Side-chain swaps in a nanobody against arsenate reductase

Target, arsenate reductase from Boothiomyces macroporosus: MRFLFLQKPTCSKCKTILAFLTEKIPNQFEAIDYNTTQLKKEKILEVISLMDKEDLDLVVRRDDFKGQVPTELNALAELLQDPLIMQRPILVDYEKKKAVVGRPLERIYDMFK

Starting nanobody (numbered sequentially, not by an antibody scheme): EVQLVESGGGLVQPGGSLRLSCTTSTSLLNIANMGWYRQAPGKQRELVASIFFTGTTHYADSMKGRFTISRDNARNTVFLEMNNLTTEDTAVYYCNALVWRSGGGNEDYWGQGTQVTVSS

Computed backbone of the complex, before any changes:
């Protein structure tokens, strides 16, 4: 699949993006509920290694994590194994080598413009 | 400065095989996501395969099963094994490195490309 969509299905923003992706790019994405499917550290490393600074600043849910956010990728990936700390939604485009945190959702819509 | 040098391209008959190599100027394969892209005349550059610094791989759907990406970190080299080639595979093949930087803002490096021509 060209796209990977990381979601928490009970999140309203995730529901909105899932509907958008289903209409826009049917059969081109895999959706993963990272709350019920434990992501391996290696998968998290792949995803965050495709993020720019803006997305790295958004990927930790600050309401749920008050400590210092690691700047080193391995440490950040270890932190993000806790699904309460990982921000959602996230869309990965393997072809363009880009991973985006949809906060605001327009950041994901912009991937298709 | 990071430099990527591709080799192994050339002329091959349909059904043939080629192995492309990409050598990096520095030891970076443990911190870089490497990839092979290709561009046919009049077409956009497209992903062929990626190998992440973790060693995991990703293939474009159309390339799956015929092409294999691999690496040798000790030799700073990434390979693309191409089998059962057709005229549709004729393109310039580019090596790419996405080197992660602390704080984001990944650096994207490209080789100059190697021509692959599939013709009888």
């Amino acid at each position: 699949m060209r796209f990977l969509f990381l979601q928490k299905p009970t999140c309203s923003k995730c529901k909105t993006i899932l509907a958008f992706l289903t209409e826009k790019i049917p059969n081109q994405f895999e959706a993963i509920d990272y709350n019920t499917t434990q992501l391996k550290k290696e998968k998290i490393l792949e995803v965050i290694s495709l993020m720019d600074k803006e997305d790295l600043d958004l990927v930790v849910r600050r309401d749920d994590f008050k400590g210092q956010v690691p700047t080193e990728l391995n440490a950040l990936a270890e932190l993000l194994q806790d699904p309460l700390i990982m921000q959602r939604p996230i869309l990965v485009d393997y072809e363009k080598k880009k991973a985006v945190v949809g906060r605001p959702l327009e950041r994901i819509y912009d991937m298709f413009k | 400065e990071v430099q990527l040098v591709e080799s192994g391209g050339g002329l091959v008959q349909p059904g043939g095989s080629l192995r492309l190599s990409c050598t990096t100027s520095t030891s970076l394969l443990n911190i870089a996501n490497m990839g092979w892209y290709r561009q046919a005349p009049g077409k956009q550059r497209e992903l062929v395969a990626s190998i992440f610094f973790t060693g995991t791989t990703h293939y474009a759907d159309s390339m799956k099963g015929r092409f294999t990406i691999s690496r040798d970190n000790a030799r700073n080299t990434v390979f693309l094994e191409m089998n059962n080639l057709t005229t549709e595979d004729t393109a310039v093949y580019y090596c790419n490195a996405l080197v992660w930087r602390s704080g984001g803002g990944n650096e994207d490096y490209w080789g100059q490309g190697t021509q692959v021509t599939v013709s009888s």

All structures and binding outcomes below were computed, so they are predictions rather than measurements.

1. F52M/G104S/D108T was predicted to weaken binding greatly. In the starting nanobody, F52 in CDR2 lay against target E46, L50 and Y94, while in CDR3, D108 formed a salt bridge with target K97 and G104 made only glancing contact. The variant could not be placed reliably. Losing the aromatic ring or the charge may have hurt, and the starting sequence remained the working design.

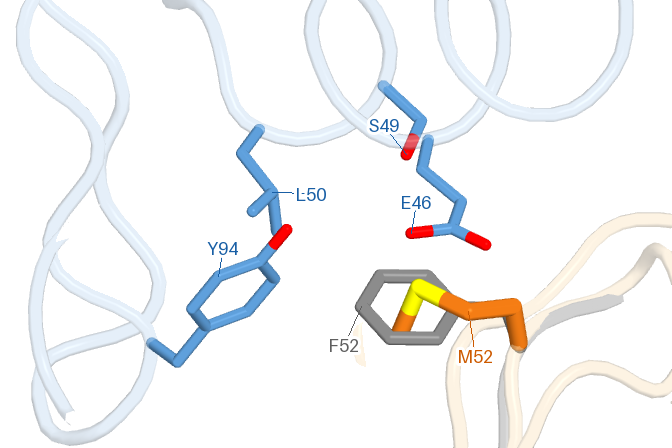
F52M laid onto the earlier pose, with the old side chain in gray, the new one in orange and target E46, S49, L50 and Y94 in blue. Throughout, dashed lines are the polar contacts of just the one model drawn; the description keeps to bonds found in a majority of the models.

2. S102N/G103S left predicted binding about the same and was not kept. In CDR3, N102 grazed target T71 where serine had no steady partner, and S103 lost glycine's faint contact with target K53. Both positions appeared peripheral to the interface.

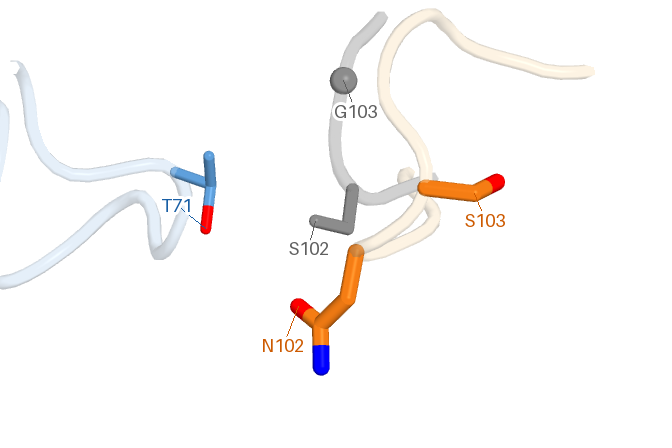
S102N/G103S with target T71.

3. N33S/F53V/G104M made little difference to expected binding, although the nanobody adopted a different pose. Position 33 in CDR1 lost its hydrogen bond to target S49, and position 53 in CDR2 left target L45, S49 and L73 for F65. M104 made a backbone-to-backbone hydrogen bond with target E72. The new contacts may have offset the lost ones, but the swaps were not carried forward.

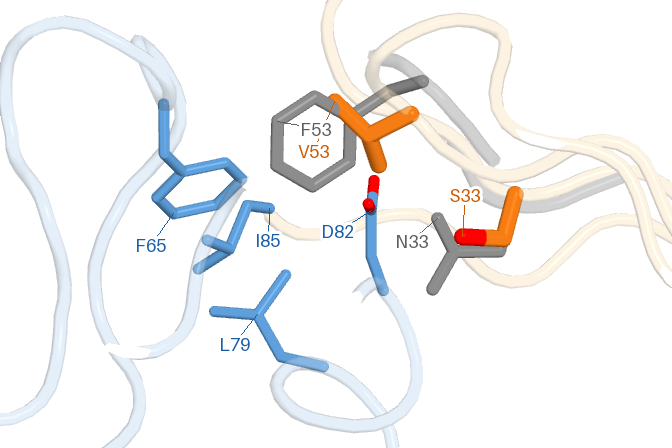
F53V and N33S, with the old binder laid onto the new pose, and target F65, L79, D82 and I85.

4. T54K/G104E/G105V gave a predicted loss and was dropped. T54 in CDR2 had rested on target L45, and both CDR3 glycines had brushed target K53. No dependable pose emerged, so the cause was unclear, though a long lysine may have fitted poorly, or replacing two glycines may have restricted the loop.

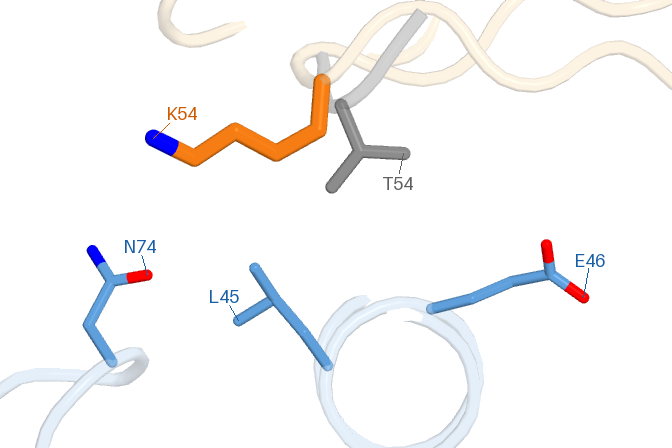
T54K with target L45, E46 and N74.

5. L28I/N106S was expected to be a much weaker binder and was set aside. L28 in CDR1 had no steady target contact, whereas N106 in CDR3 had hydrogen-bonded to the backbone of target S49. Serine may have been too short to make that bond, but the variant's placement was uncertain, and an effect of L28I on loop shape could not be excluded.

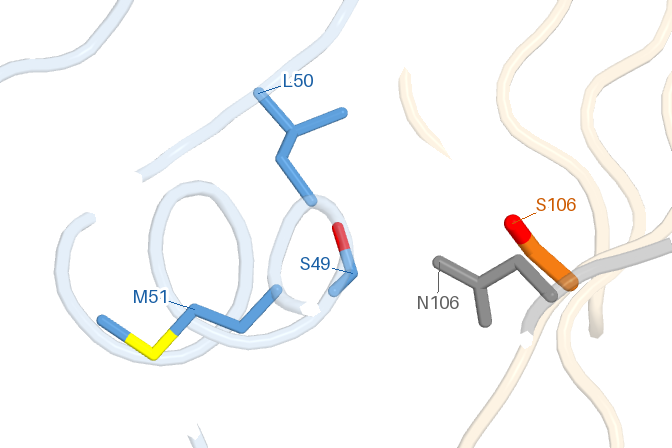
N106S with target S49, L50 and M51.

6. T56S/H58Y was predicted to strengthen binding and became the working design. In CDR2, S56 preserved threonine's hydrogen bond to target E46. H58 had touched only target Y94, while Y58 spread across R2, Y94 and E95, suggesting that the larger ring covered this patch better. Binder T54 also traded its contact with target L45 for a hydrogen bond to E46. At target K97, the backbone of binder N33 gained a hydrogen bond and binder Y37 lost its packing.

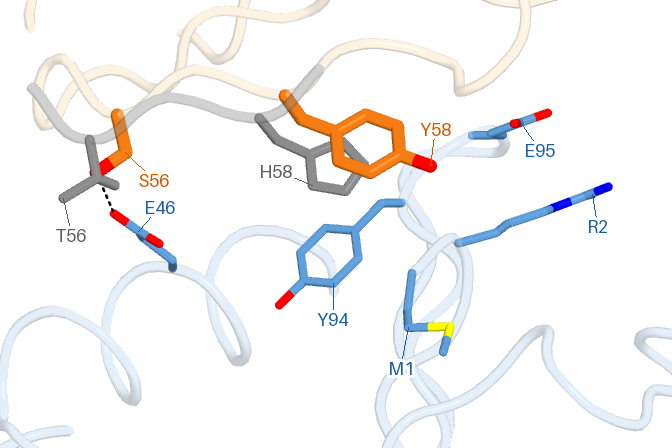
T56S/H58Y with target M1, R2, E46, Y94 and E95.

7. L29F/A32V/N33A brought a large predicted gain, and all three CDR1 swaps joined the working design. V32 reached target S49, where alanine had made no steady contact. A33 gave up asparagine's hydrogen bonds to target S49 and K97 and nestled against K97 instead, while position 29 stayed off the interface. Binder Y37 and S50 gained hydrogen bonds to that lysine, although binder N96 lost its own and N106 lost one to the target M51 backbone. A smaller residue at 33 may have let the lysine settle among new partners, but no swap was tested alone.

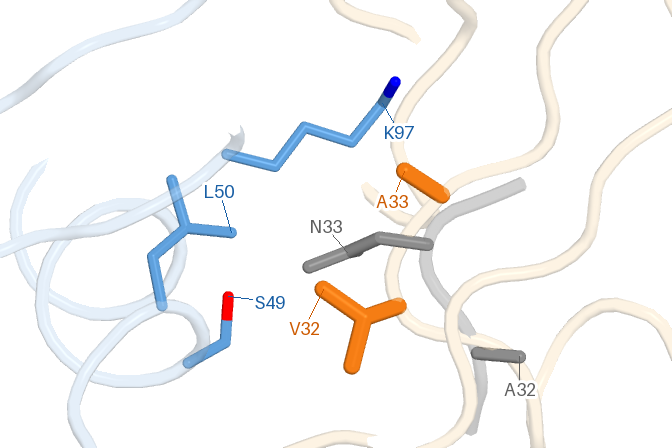
A32V and N33A with target S49, L50 and K97.

8. D108E was expected to be a stronger binder and was carried forward. This CDR3 aspartate no longer held its original salt bridge to target K97, and glutamate found no steady partner either. The swap kept the charge and added one methylene group, but the contacts did not explain the gain.

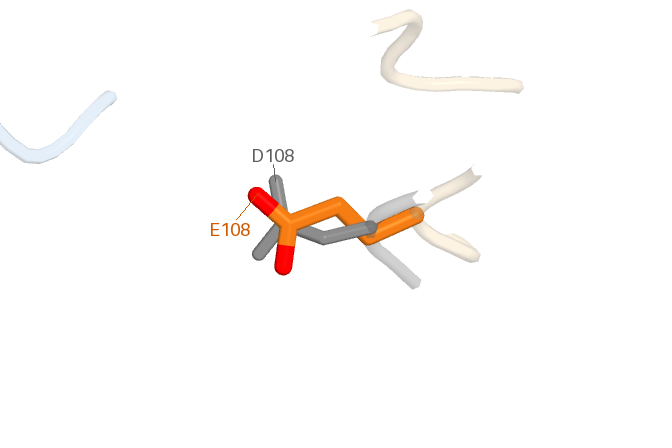
D108E, with no target residue close enough to be drawn.

9. V32L was predicted to weaken binding, so valine stayed. Leucine kept the contact with target S49 and added L50, and binder F52 reached target E46. However, W100 in CDR3 came away from target L56 and L73 and hydrogen-bonded to S49. The extra bulk seemed to cost more in nearby hydrophobic packing than it added locally.

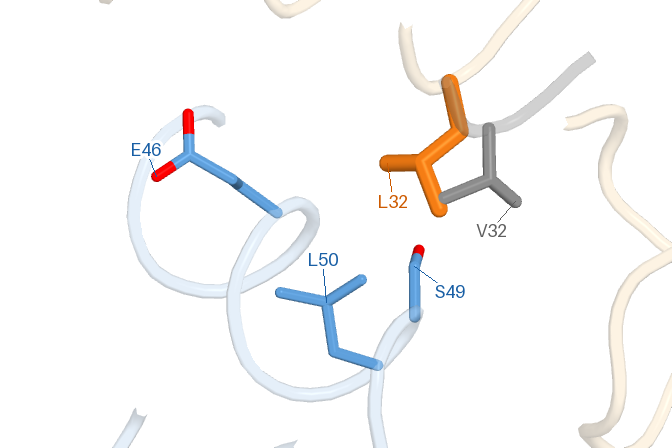
V32L with target E46, S49 and L50.

10. A33P/S50W/Y58H produced a large predicted loss and was discarded. P33 touched target L50 as well as K97. In CDR2, W50 replaced serine's hydrogen bond to target K97 with packing against Y94 and K97 and a bond to the Y94 backbone. H58 kept only target Y94, losing tyrosine's contacts with M1, R2 and E95, including a hydrogen bond to E95. Reduced coverage there and crowding around the lysine were both plausible causes, and regained hydrogen bonds from binder Y37 and N96 did not compensate.

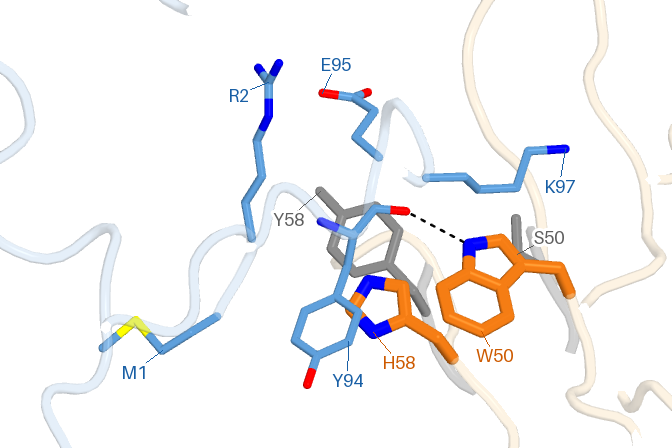
S50W and Y58H with target M1, R2, Y94, E95 and K97.

11. S56A/Y58R sharply weakened predicted binding and was not adopted. Alanine removed the hydroxyl that had bonded to target E46, and arginine replaced the ring that had covered target M1, R2, Y94 and E95. A positive charge near target R2 might also have been unfavorable, though there was no trustworthy pose to check this against.

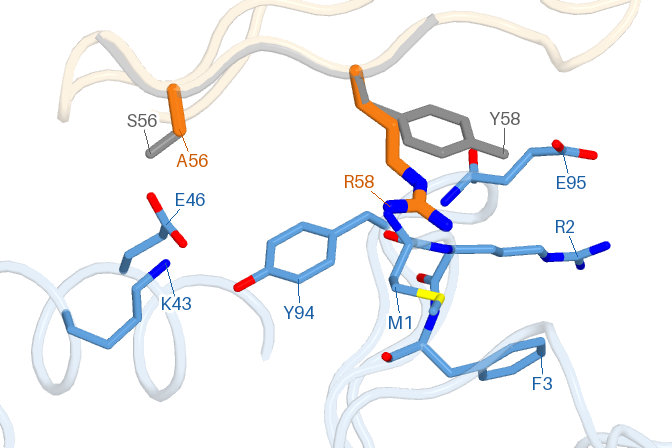
S56A/Y58R laid onto the earlier pose, with target M1, R2, F3, K43, E46, Y94 and E95.

12. W100I was expected to be a weaker binder, and tryptophan was retained. Its broad ring had spanned target S49, L56 and L73, whereas isoleucine reached only L73. This single swap suggested that the position needed size as well as hydrophobicity.

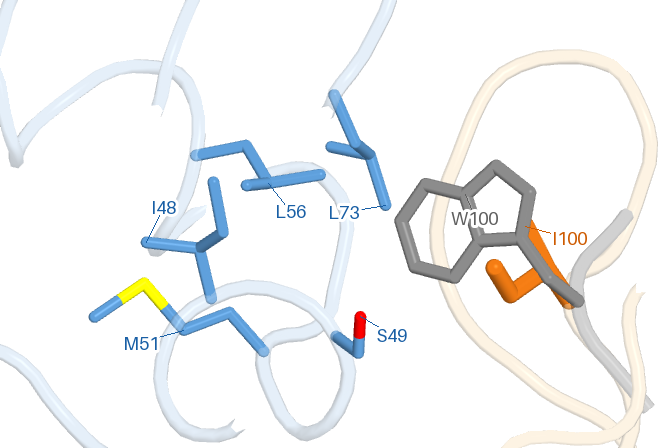
W100I with target I48, S49, M51, L56 and L73.

13. A33F/N106T was predicted to weaken binding greatly and was dropped. F33 added target L50 to its contact with K97, but T106 lost the hydrogen bond to the target S49 backbone. Binder W100 also lost its packing against target S49, L56 and L73. Either the bulky ring or the missing bond could have unseated CDR3.

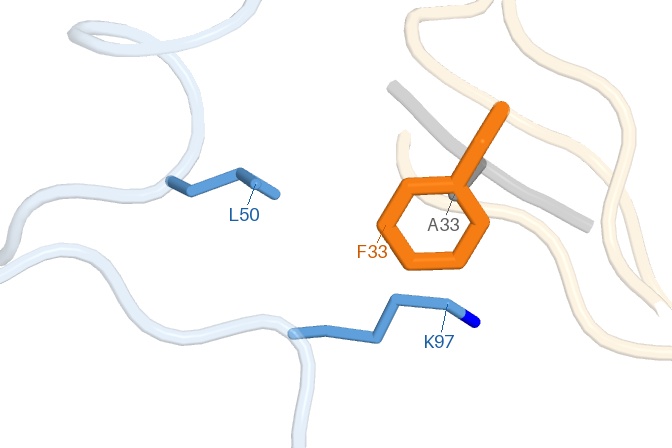
A33F with target L50 and K97.

14. F52L/S56R/N96D led to a predicted loss, leaving the working design unchanged. L52 kept target Y94 and picked up E46 but lost L50 and K97. R56 formed a salt bridge with target E46 while sitting near the like charge of K43. In CDR3, D96 turned a faint contact with target K97 into a salt bridge, as binder S50 lost its bond to that lysine. The new charge pairs apparently could not outweigh the repulsion and lost contacts.

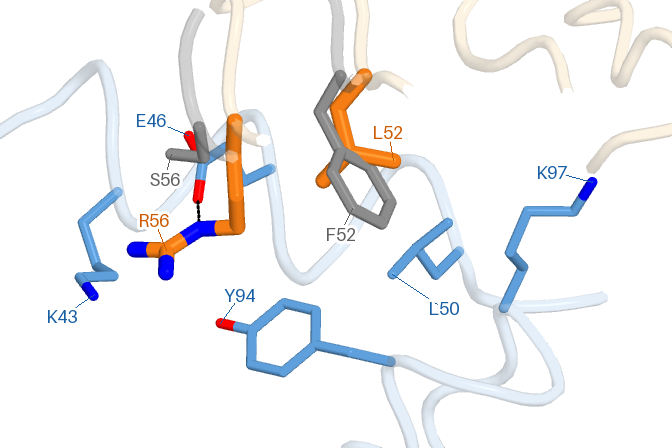
F52L and S56R with target K43, E46, L50, Y94 and K97.

15. L98F/G103A/G105S was expected to bind more weakly and was not kept. Among these CDR3 swaps, F98 added target L50 to leucine's contact with K97, A103 remained marginal, and S105 lost glycine's light contacts with target M51, D52 and K53. Binder W100 slipped off target L56, and binder N106 lost its bond to the target S49 backbone, hinting that the larger side chains had shifted the loop.

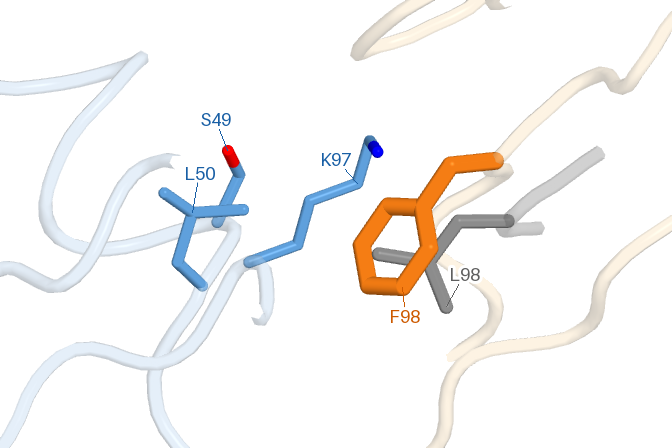
L98F with target S49, L50 and K97.

16. F53K left predicted binding essentially unchanged, so phenylalanine stayed. Lysine still lay against target L45, presumably through its aliphatic stem, but lost the contact with target E46 despite their opposite charges. New contacts from binder W100 to target I48 and T71, and from binder N96 to target K97, may have made up the difference.

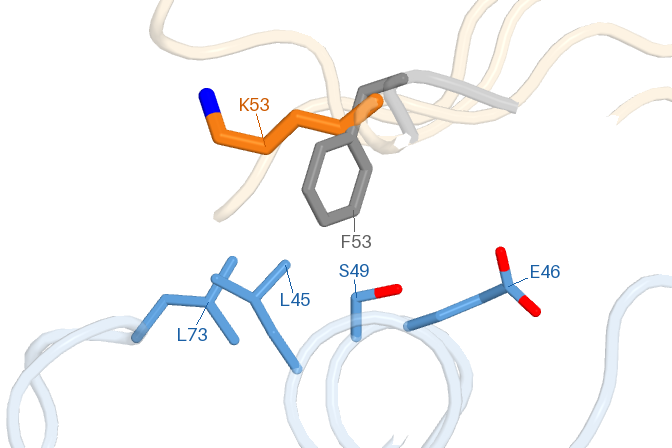
F53K with target L45, E46, S49 and L73.

Design 8 was the best overall, carrying L29F/A32V/N33A/T56S/H58Y/D108E. Its interface was modeled with confidence, and it was predicted to bind far more strongly than the starting nanobody.

Final sequence: EVQLVESGGGLVQPGGSLRLSCTTSTSLFNIVAMGWYRQAPGKQRELVASIFFTGSTYYADSMKGRFTISRDNARNTVFLEMNNLTTEDTAVYYCNALVWRSGGGNEEYWGQGTQVTVSS

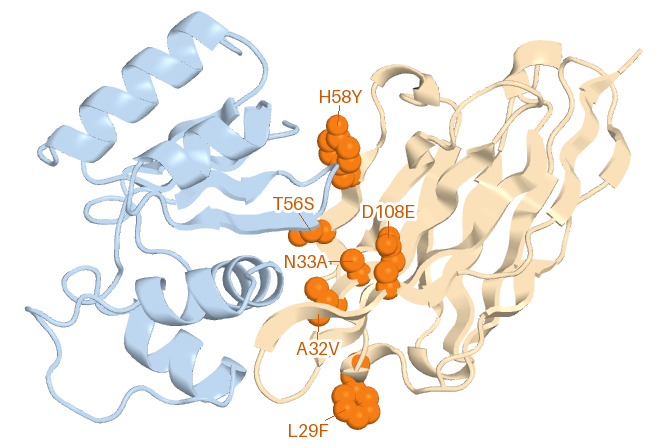
The whole final complex, with the target in pale blue, the binder in pale orange and side chains that differ from the start as orange spheres.

For this target, the predictions favored three aromatic anchors on the binder: F52 against target L50, Y94 and K97, Y58 across target M1, R2, Y94 and E95, and W100 over target S49, L56 and L73. Neutral hydrogen-bonding groups complemented them, with binder T54 and S56 facing target E46, binder Y37 and S50 facing target K97, and binder N106 reaching the target S49 backbone. CDR1 did best with a compact valine at 32 and alanine at 33. Binder position 53 tolerated lysine, and glutamate was preferred to aspartate at 108 for no evident reason.

The predictions disfavored leucine at binder position 32 and isoleucine at 100. Designs with more bulk at 33, 50 or 98, arginine at 56 or 58, or a shorter side chain at 106 also fared worse, though those swaps always came with others. Added contacts, even salt bridges, often failed to pay off when they came at the expense of existing aromatic packing.